# A minibinder at the serine pocket of a hydrolase

Let us begin with a serine. It sat in a pocket of our target, an alpha/beta hydrolase fold-3 domain-containing protein from Bradymonadales, with a histidine, a glycine-rich loop and several hydrophobic side chains for company. The structures were all modelled, and each shift in binding was a computed prediction that no experiment checked.

This was the target: MASDTSATRTPHRWMRRLQGRVMPVELERRLADVAIRSAFAGLDTLGLIDIDLGRTRYPVKIQRDLRYGDREHSGRADFYRPDGQRPRAIILYIHGGGFRIGSKDSHWPMPWILARHGYAVLAIDYRLAPEHPYPAAVEDARAARVWMSAQAPELGIENLPWVVAGESSGANVALALGLAHLVASDEPWARGLSENYAAPRAIIPTCGYLQVSNPRRFEHRRRLPAFVTDRLYEASEAYLRTRDPESCPLVDPLVVLEQLERLDAELPAFFTAVGTADPLLDDTRRLERAANRLGARICAHYFTGEFHSFHAFPWRPASRTYWQKLLGFLDAICPPEGGRRPDQRSSSPCASSRGGSTSTNSKRSPAKLRKVTT

And this was the starting design, a helical minibinder of 64 residues: MSIEDSENLTEEQLIKHFPKEYKKFKKDTSKLKKVLVESGRLSEEQWEVLYKSLYKMFKDAQSF

Co-folded model of the target and the binder:
């Protein structure tokens, strides 16, 4: 649970019940923040997390525990930005953890790396399953998206393109939120997004669990240890509960993407990556095929032998390669002020994207959700 | 923030069920500690805070 104690303030009545735990927890968190910032500086100075092979780096400024919603529980976000520099884009970042665990605090490396290299990041906490099954997480992602737009002047992100990114289960939520801006949906949490809010410039689902239903499908192509598949089933059961995916199709955003018809829509660019030892490998392959079928720009990277979420450990060579490719992709689609967004996929930074070849179709209209014609 | 024993996965389970991943993580973080602490960039106390954060991320990653 992303408890309100993570807000590092003392407004909650539970603090009094815990008798002094507020001050030790708050002090401990402040000491952790100092130590983590010192570690970032040390790792950066030693080049262990610096992926700048010719890239400019910025000091990172963080505003913690901003409140983006007024639900009975308060959603919290940390806002990362390059200090002293207008960000090139704003990235709404959604952490993984099987829909059941994790937090903006535990997943700090990804927002930090992005901000170090010129991108603003809003990293959110969201309600977790099984206490809060679907659609709680996407409702919170929507609330953060709407709040981000309303707060753009105060955050210094007015007129920036926005990007939605996440890993693992967070990649599912990111893809669902992104698609909700592209297609009209009857699901209450998604209603109105495609009409009233700009679509993302890009969707970045890393090592994603992009269809949560029917998790046994991962065993059809590969033998997986029972303990691993049990974790996949546990995530699916906690998030989906008794819901029928046909009544809430955005719980399986990959399936929605696979069913879209080709439209005269301006589609976001996609960046995705996965290790070949990752149990979730096939969902990334499916994403690449679906994006290519629609003629969307997609950069898909497969890292031989790498495990789930390898990118989170930037001292590893494969992780450094991941970050170089992701930052290169972002630079290409979010050019500096005065630059022009590329209109054609022919300028893709993706050398290996021909497995599901990008269509040469130039699309400028928002995609609409349509029944797949048989 | 106290994250160690509130997790679903124990170290025994990580060793048993994710042995390659666990071994890589321990090897990498041991090397990282040596570099950061011996250079004087981090105290032992600061390293411990960092390590707990990295370990929690590693554990969480095994839950998808």
């Amino acid at each position: 649970m992303a408890s309100d104690t993570s807000a590092t303030r003392t407004p909650h009545r539970w603090m009094r019940r815990l008798q002094g735990r507020v001050m030790p927890v708050e002090l401990e968190r402040r000491l952790a923040d100092v130590a983590i910032r010192s570690a970032f500086a040390g790792l950066d100075t030693l080049g262990l997390i610096d992926i700048d092979l010719g890239r400019t780096r910025y000091p990172v400024k963080i505003q913690r525990d901003l409140r983006y919603g007024d639900r009975e529980h308060s959603g919290r976000a940390d806002f990362y930005r390059p200090d002293g520099q207008r960000p090139r884009a704003i990235i709404l970042y959604i952490h993984g953890g099987g829909f059941r665990i994790g937090s903006k605090d535990s997943h700090w490396p990804m927002p930090w790396i992005l901000a170090r290299h010129g991108y603003a990041v809003l990293a959110i906490d969201y309600r977790l399953a099984p206490e809060h099954p679907y659609p709680a997480a996407v409702e919170d992602a929507r609330a953060a998206r709407v709040w981000m737009s309303a707060q753009a002047p105060e955050l210094g992100i007015e007129n920036l393109p926005w990007v939605v990114a996440g890993e693992s289960s967070g990649a599912n939520v990111a893809l669902a939120l992104g698609l909700a801006h592209l297609v009209a949906s009857d699901e209450p949490w998604a209603r109105g997004l495609s009409e009233n809010y700009a679509a993302p410039r890009a969707i970045i689902p890393t090592c994603g669990y992009l269809q949560v239903s029917n998790p046994r499908r991962f065993e059809h192509r590969r033998r997986l240890p029972a303990f691993v598949t049990d974790r996949l089933y546990e995530a699916s059961e906690a998030y989906l509960r008794t819901r029928d995916p046909e009544s809430c199709p955005l719980v399986d955003p990959l399936v929605v993407l696979e069913q879209l018809e080709r439209l005269d829509a301006e589609l976001p660019a996609f960046f995705t990556a996965v290790g070949t030892a990752d149990p979730l490998l096939d969902d990334t392959r499916r994403l690449e095929r679906a994006a290519n079928r629609l003629g969307a720009r997609i950069c898909a990277h497969y890292f031989t032998g790498e495990f789930h979420s390898f990118h989170a450990f930037p001292w590893r060579p494969a992780s450094r390669t991941y970050w170089q490719k992701l930052l290169g992709f972002l630079d290409a689609i979010c050019p500096p002020e005065g630059g022009r967004r590329p209109d054609q996929r022919s300028s893709s930074p993706c050398a290996s994207s021909r497995g599901g070849s990008t269509s040469t179709n130039s699309k400028r209209s928002p995609a609409k959700l349509r029944k797949v014609t048989t | 923030m106290s994250i160690e024993d509130s997790e679903n996965l124990t170290e025994e389970q990580l060793i048993k069920h994710f042995p390659k991943e666990y071994k890589k993580f321990k090897k990498d973080t041991s090397k990282l500690k040596k570099v950061l602490v011996e250079s004087g960039r981090l105290s032992e106390e600061q390293w411990e805070v960092l390590y707990k954060s990295l370990y929690k991320m590693f554990k969480d990653a095994q839950s998808f």

The binder's last residue, F64, reached into the pocket, where its backbone hydrogen-bonded to that serine, target S168. Behind it, the binder's fourth helix ran past target I101 and W108 and along a target helix around A35. The third helix covered target F307, F313 and W315, while the second lay against target F227. Each variant was made from the best design so far, which I will call the incumbent, and was compared with it.

## The pocket, its rim and the flanking helix

We start with D60E, for which predicted binding was stronger. On the binder's fourth helix, aspartate had rested against target I101. Glutamate kept that contact, added G102, and hydrogen-bonded to S106 and H107 in the same target loop. Since the charge was unchanged, the likely explanation was reach: an extra methylene let the carboxylate meet polar partners. This variant became the incumbent.

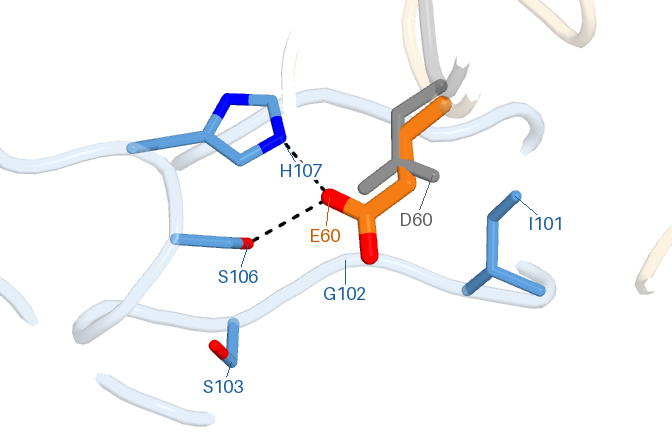
D60E beside target I101, G102, S106 and H107, with the old side chain in gray, the new one in orange and target residues in blue. Dashes in these pictures mark polar contacts in a single prediction; the discussion ignores those that don't recur across predictions.

V49F left predicted binding about where it was. Further back along the fourth helix, valine had touched target L31, A32 and A35, whereas phenylalanine touched L31 and A35 but lost A32. This hydrophobic surface apparently had room for a ring without rewarding it, and the incumbent kept valine.

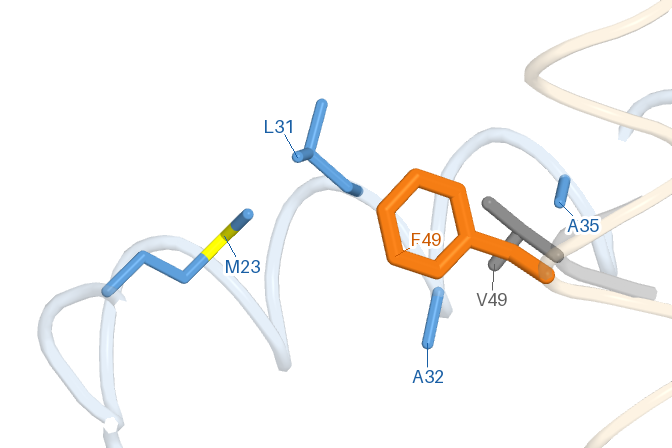
V49F with target M23, L31, A32 and A35.

With F64W, predicted binding was weaker. Phenylalanine had nestled among target V228, R231, L232, P279, L280 and H308, its backbone hydrogen-bonded to G98, S168 and S169. Tryptophan found new neighbours, including target Y209, and a hydrogen bond to H308, but those backbone bonds disappeared. Binder L42 also lost target A39. My inference is that the differently shaped ring could not settle in the pocket while holding the backbone in place. Phenylalanine stayed.

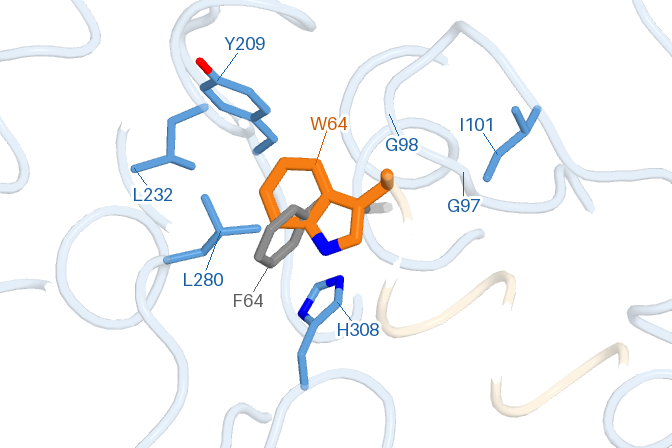
F64W among target G97, G98, Y209, L232, L280 and H308, with the old binder laid onto the new pose.

## Target F307 and the surface around A35

E21M was predicted to be harmful. This position on the binder's third helix lay against target F307 both before and after, and the one contact lost was distant, the hydrogen bond from the backbone of binder F64 to the side chain of target S169. You might expect methionine to suit an aromatic neighbour, and the local contacts did not explain why it fared worse. The substitution was dropped.

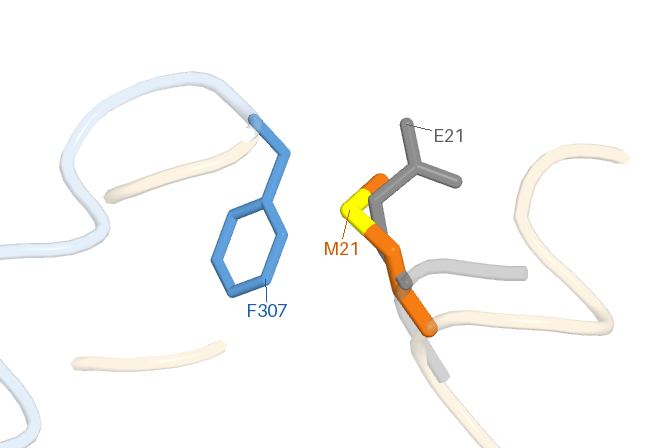
E21M next to target F307.

Q46S made no appreciable difference to predicted binding. Glutamine, early in the binder's fourth helix, had only grazed target V34, A35 and S38, and serine just brushed A35. There was presumably little to lose by shortening so loosely engaged a side chain, and the incumbent stood.

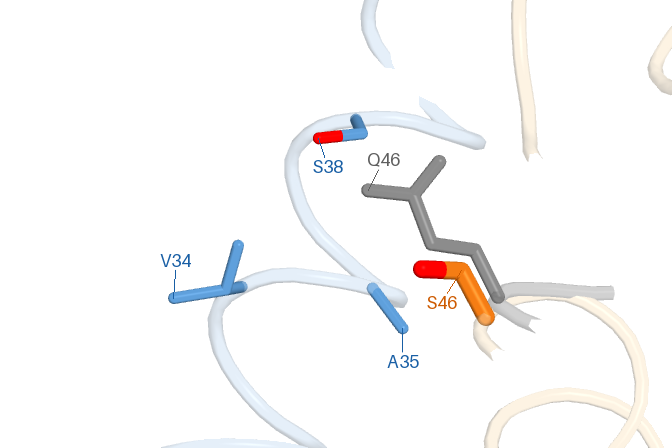
Q46S near target V34, A35 and S38.

For E21R, predicted binding was essentially unchanged. Arginine leaned on target F307 as glutamate had. Elsewhere, binder S63 gained contact with target G97 and a backbone hydrogen bond to H308, and binder F64 reached target Y209. Meanwhile, binder E7, F18 and F25 lost target I101, V228 and F313, respectively, so gains and losses may have cancelled. With either charge tolerated and methionine disfavored, polarity perhaps mattered more here than the sign of the charge. Glutamate was retained.

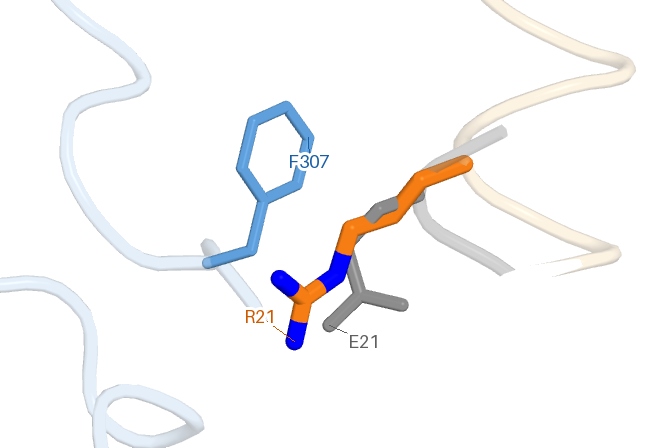
E21R alongside target F307.

The substitution L42I was predicted to be harmless, though it brought no gain. From the loop before the binder's fourth helix, leucine had pressed against target S38 and A39, while isoleucine only skimmed A39. Those contacts loosened at no evident cost, which suggested that they contributed little. Leucine remained.

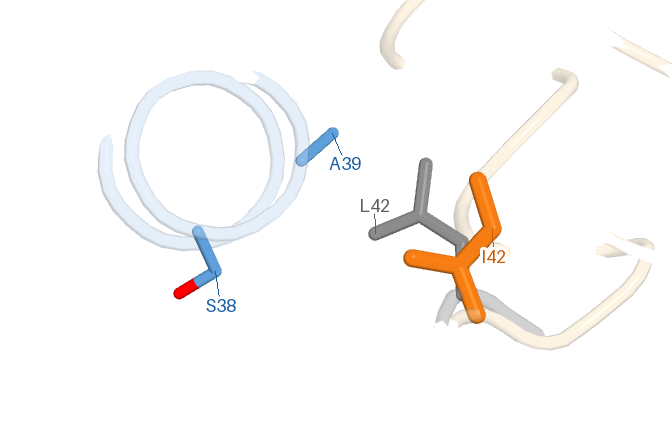
L42I with target S38 and A39.

## The R100 loop and the helix from A35 to L46

E7G was predicted to be helpful. In the incumbent, this glutamate on the binder's first helix had formed a salt bridge with target R100 and touched I101. Glycine made only glancing contact with target R100, I101 and R231, so the contacts did not account for the improvement. One possibility is that the salt bridge repaid less than it cost to confine and partly desolvate the glutamate. E7G joined D60E in the incumbent.

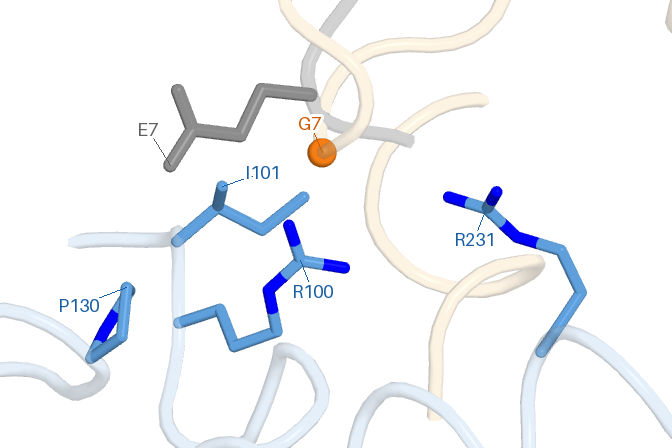
E7G near target R100, I101, P130 and R231.

Predicted binding was far weaker with L50K. Leucine, on the binder's fourth helix, had made light contact with target A35, I36, A39 and W108. The lysine variant could not be placed reliably on the target, so I have no new contacts to give you. The old neighbours were all hydrophobic, however, and a charge among them would probably have lost water without finding a partner. The variant was discarded.

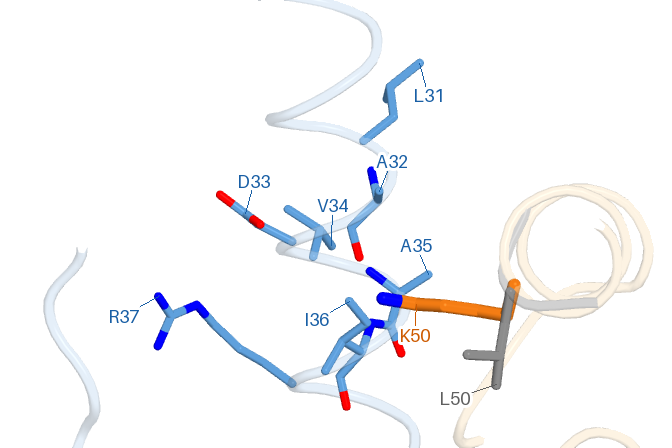
L50K beside target L31 through R37, with the variant laid onto the earlier design's pose.

R41F gave stronger predicted binding. In the loop between the binder's third and fourth helices, arginine had lain across target G42, T45 and L46. Phenylalanine kept those contacts and added target A41, while binder M57 picked up target M110. Glycine and alanine leave a shallow, nonpolar patch on a helix, and an aromatic ring plausibly covered it better than a flexible, charged side chain. The incumbent now carried D60E+E7G+R41F.

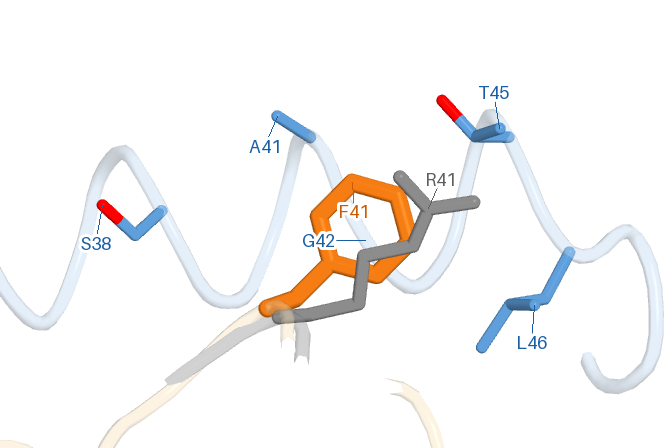
R41F against target S38, A41, G42, T45 and L46.

## The binder's two ends and its fourth helix

E4N was neutral for predicted binding. Neither glutamate nor asparagine at this position in the first helix held a lasting contact with the target. The neighbouring binder residue, I3, slipped away from target E234 with no apparent penalty, and the incumbent was left as it was.

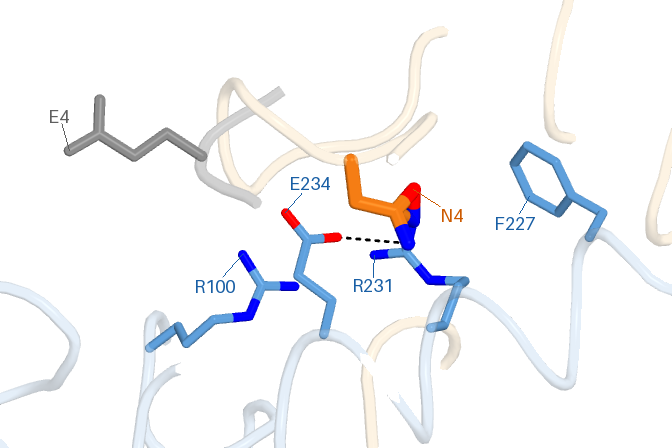
E4N with target R100, F227, R231 and E234, the old binder having been laid onto the new pose.

With L50I, the prediction was weaker binding. Leucine in this incumbent sat against target I36, and isoleucine touched A35 and A39 as well. Contacts shifted elsewhere too: binder M57 exchanged target M110 for P109, binder D28 and Q46 gained target W315 and A35, and binder I3 and V49 lost target E234 and L31. Branching close to the backbone may have nudged the fourth helix out of its preferred seat. Taken with lysine, this suggested that both shape and hydrophobicity mattered here, and leucine stayed.

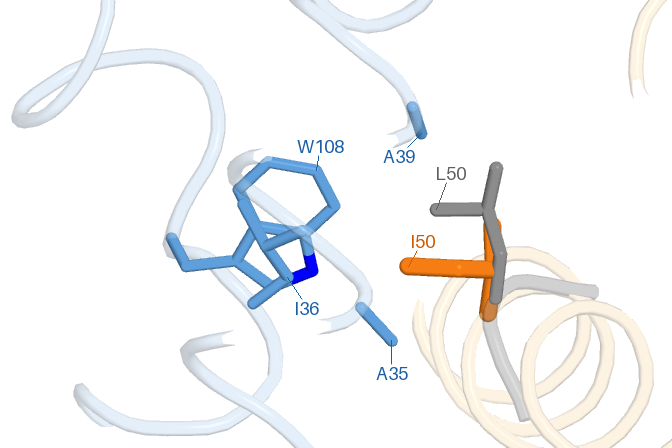
L50I among target A35, I36, A39 and W108.

F64L weakened predicted binding. In the pocket, leucine retained target L232, P279, L280 and H308 and the backbone hydrogen bond to G98, but lost V228, R231 and the bonds to S168 and S169. Binder Q62 gained a hydrogen bond to the backbone of target H308, while binder I3, V49 and S63 lost target E234, A35 and I101, respectively. A larger and a smaller residue had now both disrupted the serine bonds, so the fit of phenylalanine probably positioned the backbone. It was kept.

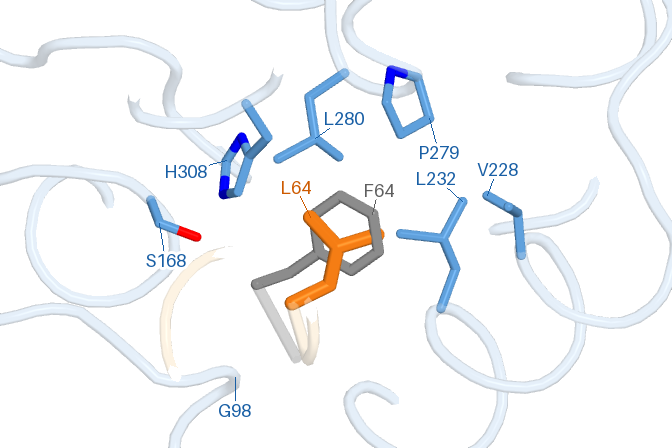
F64L with target G98, S168, V228, L232, P279, L280 and H308.

Q46V had little effect on predicted binding. Valine settled against target A35, where glutamine had merely brushed the helix, and binder I3 lost target E234. As with serine, the result pointed to a permissive position on the fourth helix, and the substitution was not carried forward.

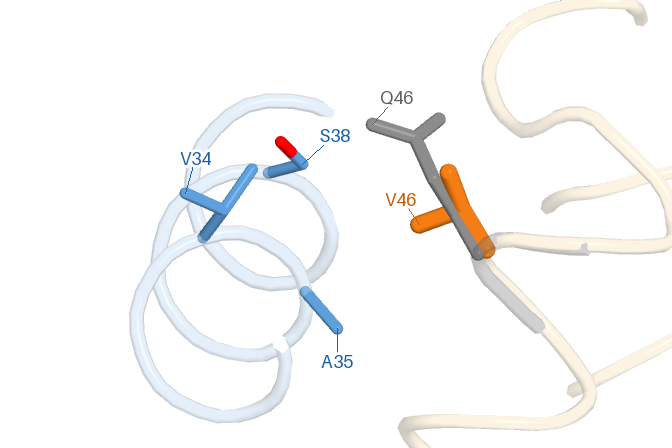
Q46V beside target V34, A35 and S38.

## The whole interface

The best design overall was E7G+R41F+D60E. Its predicted binding was far stronger than that of the starting design, and its interface was modelled with confidence.

This was its sequence: MSIEDSGNLTEEQLIKHFPKEYKKFKKDTSKLKKVLVESGFLSEEQWEVLYKSLYKMFKEAQSF

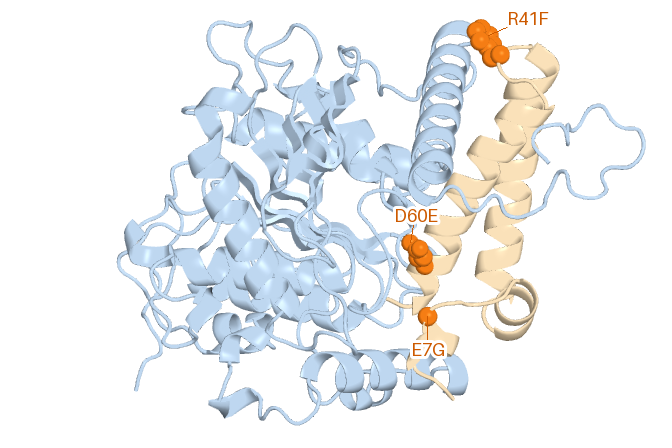
The whole final complex, with the target in pale blue, the binder in pale orange and the substitutions E7G+R41F+D60E as orange spheres.

So what did this target want from a binder? In the pocket, the predictions favored phenylalanine at binder position 64, with its backbone bonded to target G98, S168 and S169. At the rim, they favored glutamate at binder position 60, long enough to reach target S106 and H107. Along the flanking target helix, they favored leucine at binder position 50 and an aromatic ring at 41. At binder position 7 they preferred glycine to a salt-bridging glutamate, for reasons that remained unclear.

The modelled interface also rested on binder F18, F25, L32, L54, M57 and F58, hydrophobic residues set against target F227, F313 and W315, although no variant tested them. Binder positions 4, 42, 46 and 49 tolerated what was tried without gaining from it.

The predictions argued most strongly against lysine at binder position 50. They also disfavored isoleucine there, tryptophan or leucine at 64, and methionine at 21, where a long side chain of either charge had served.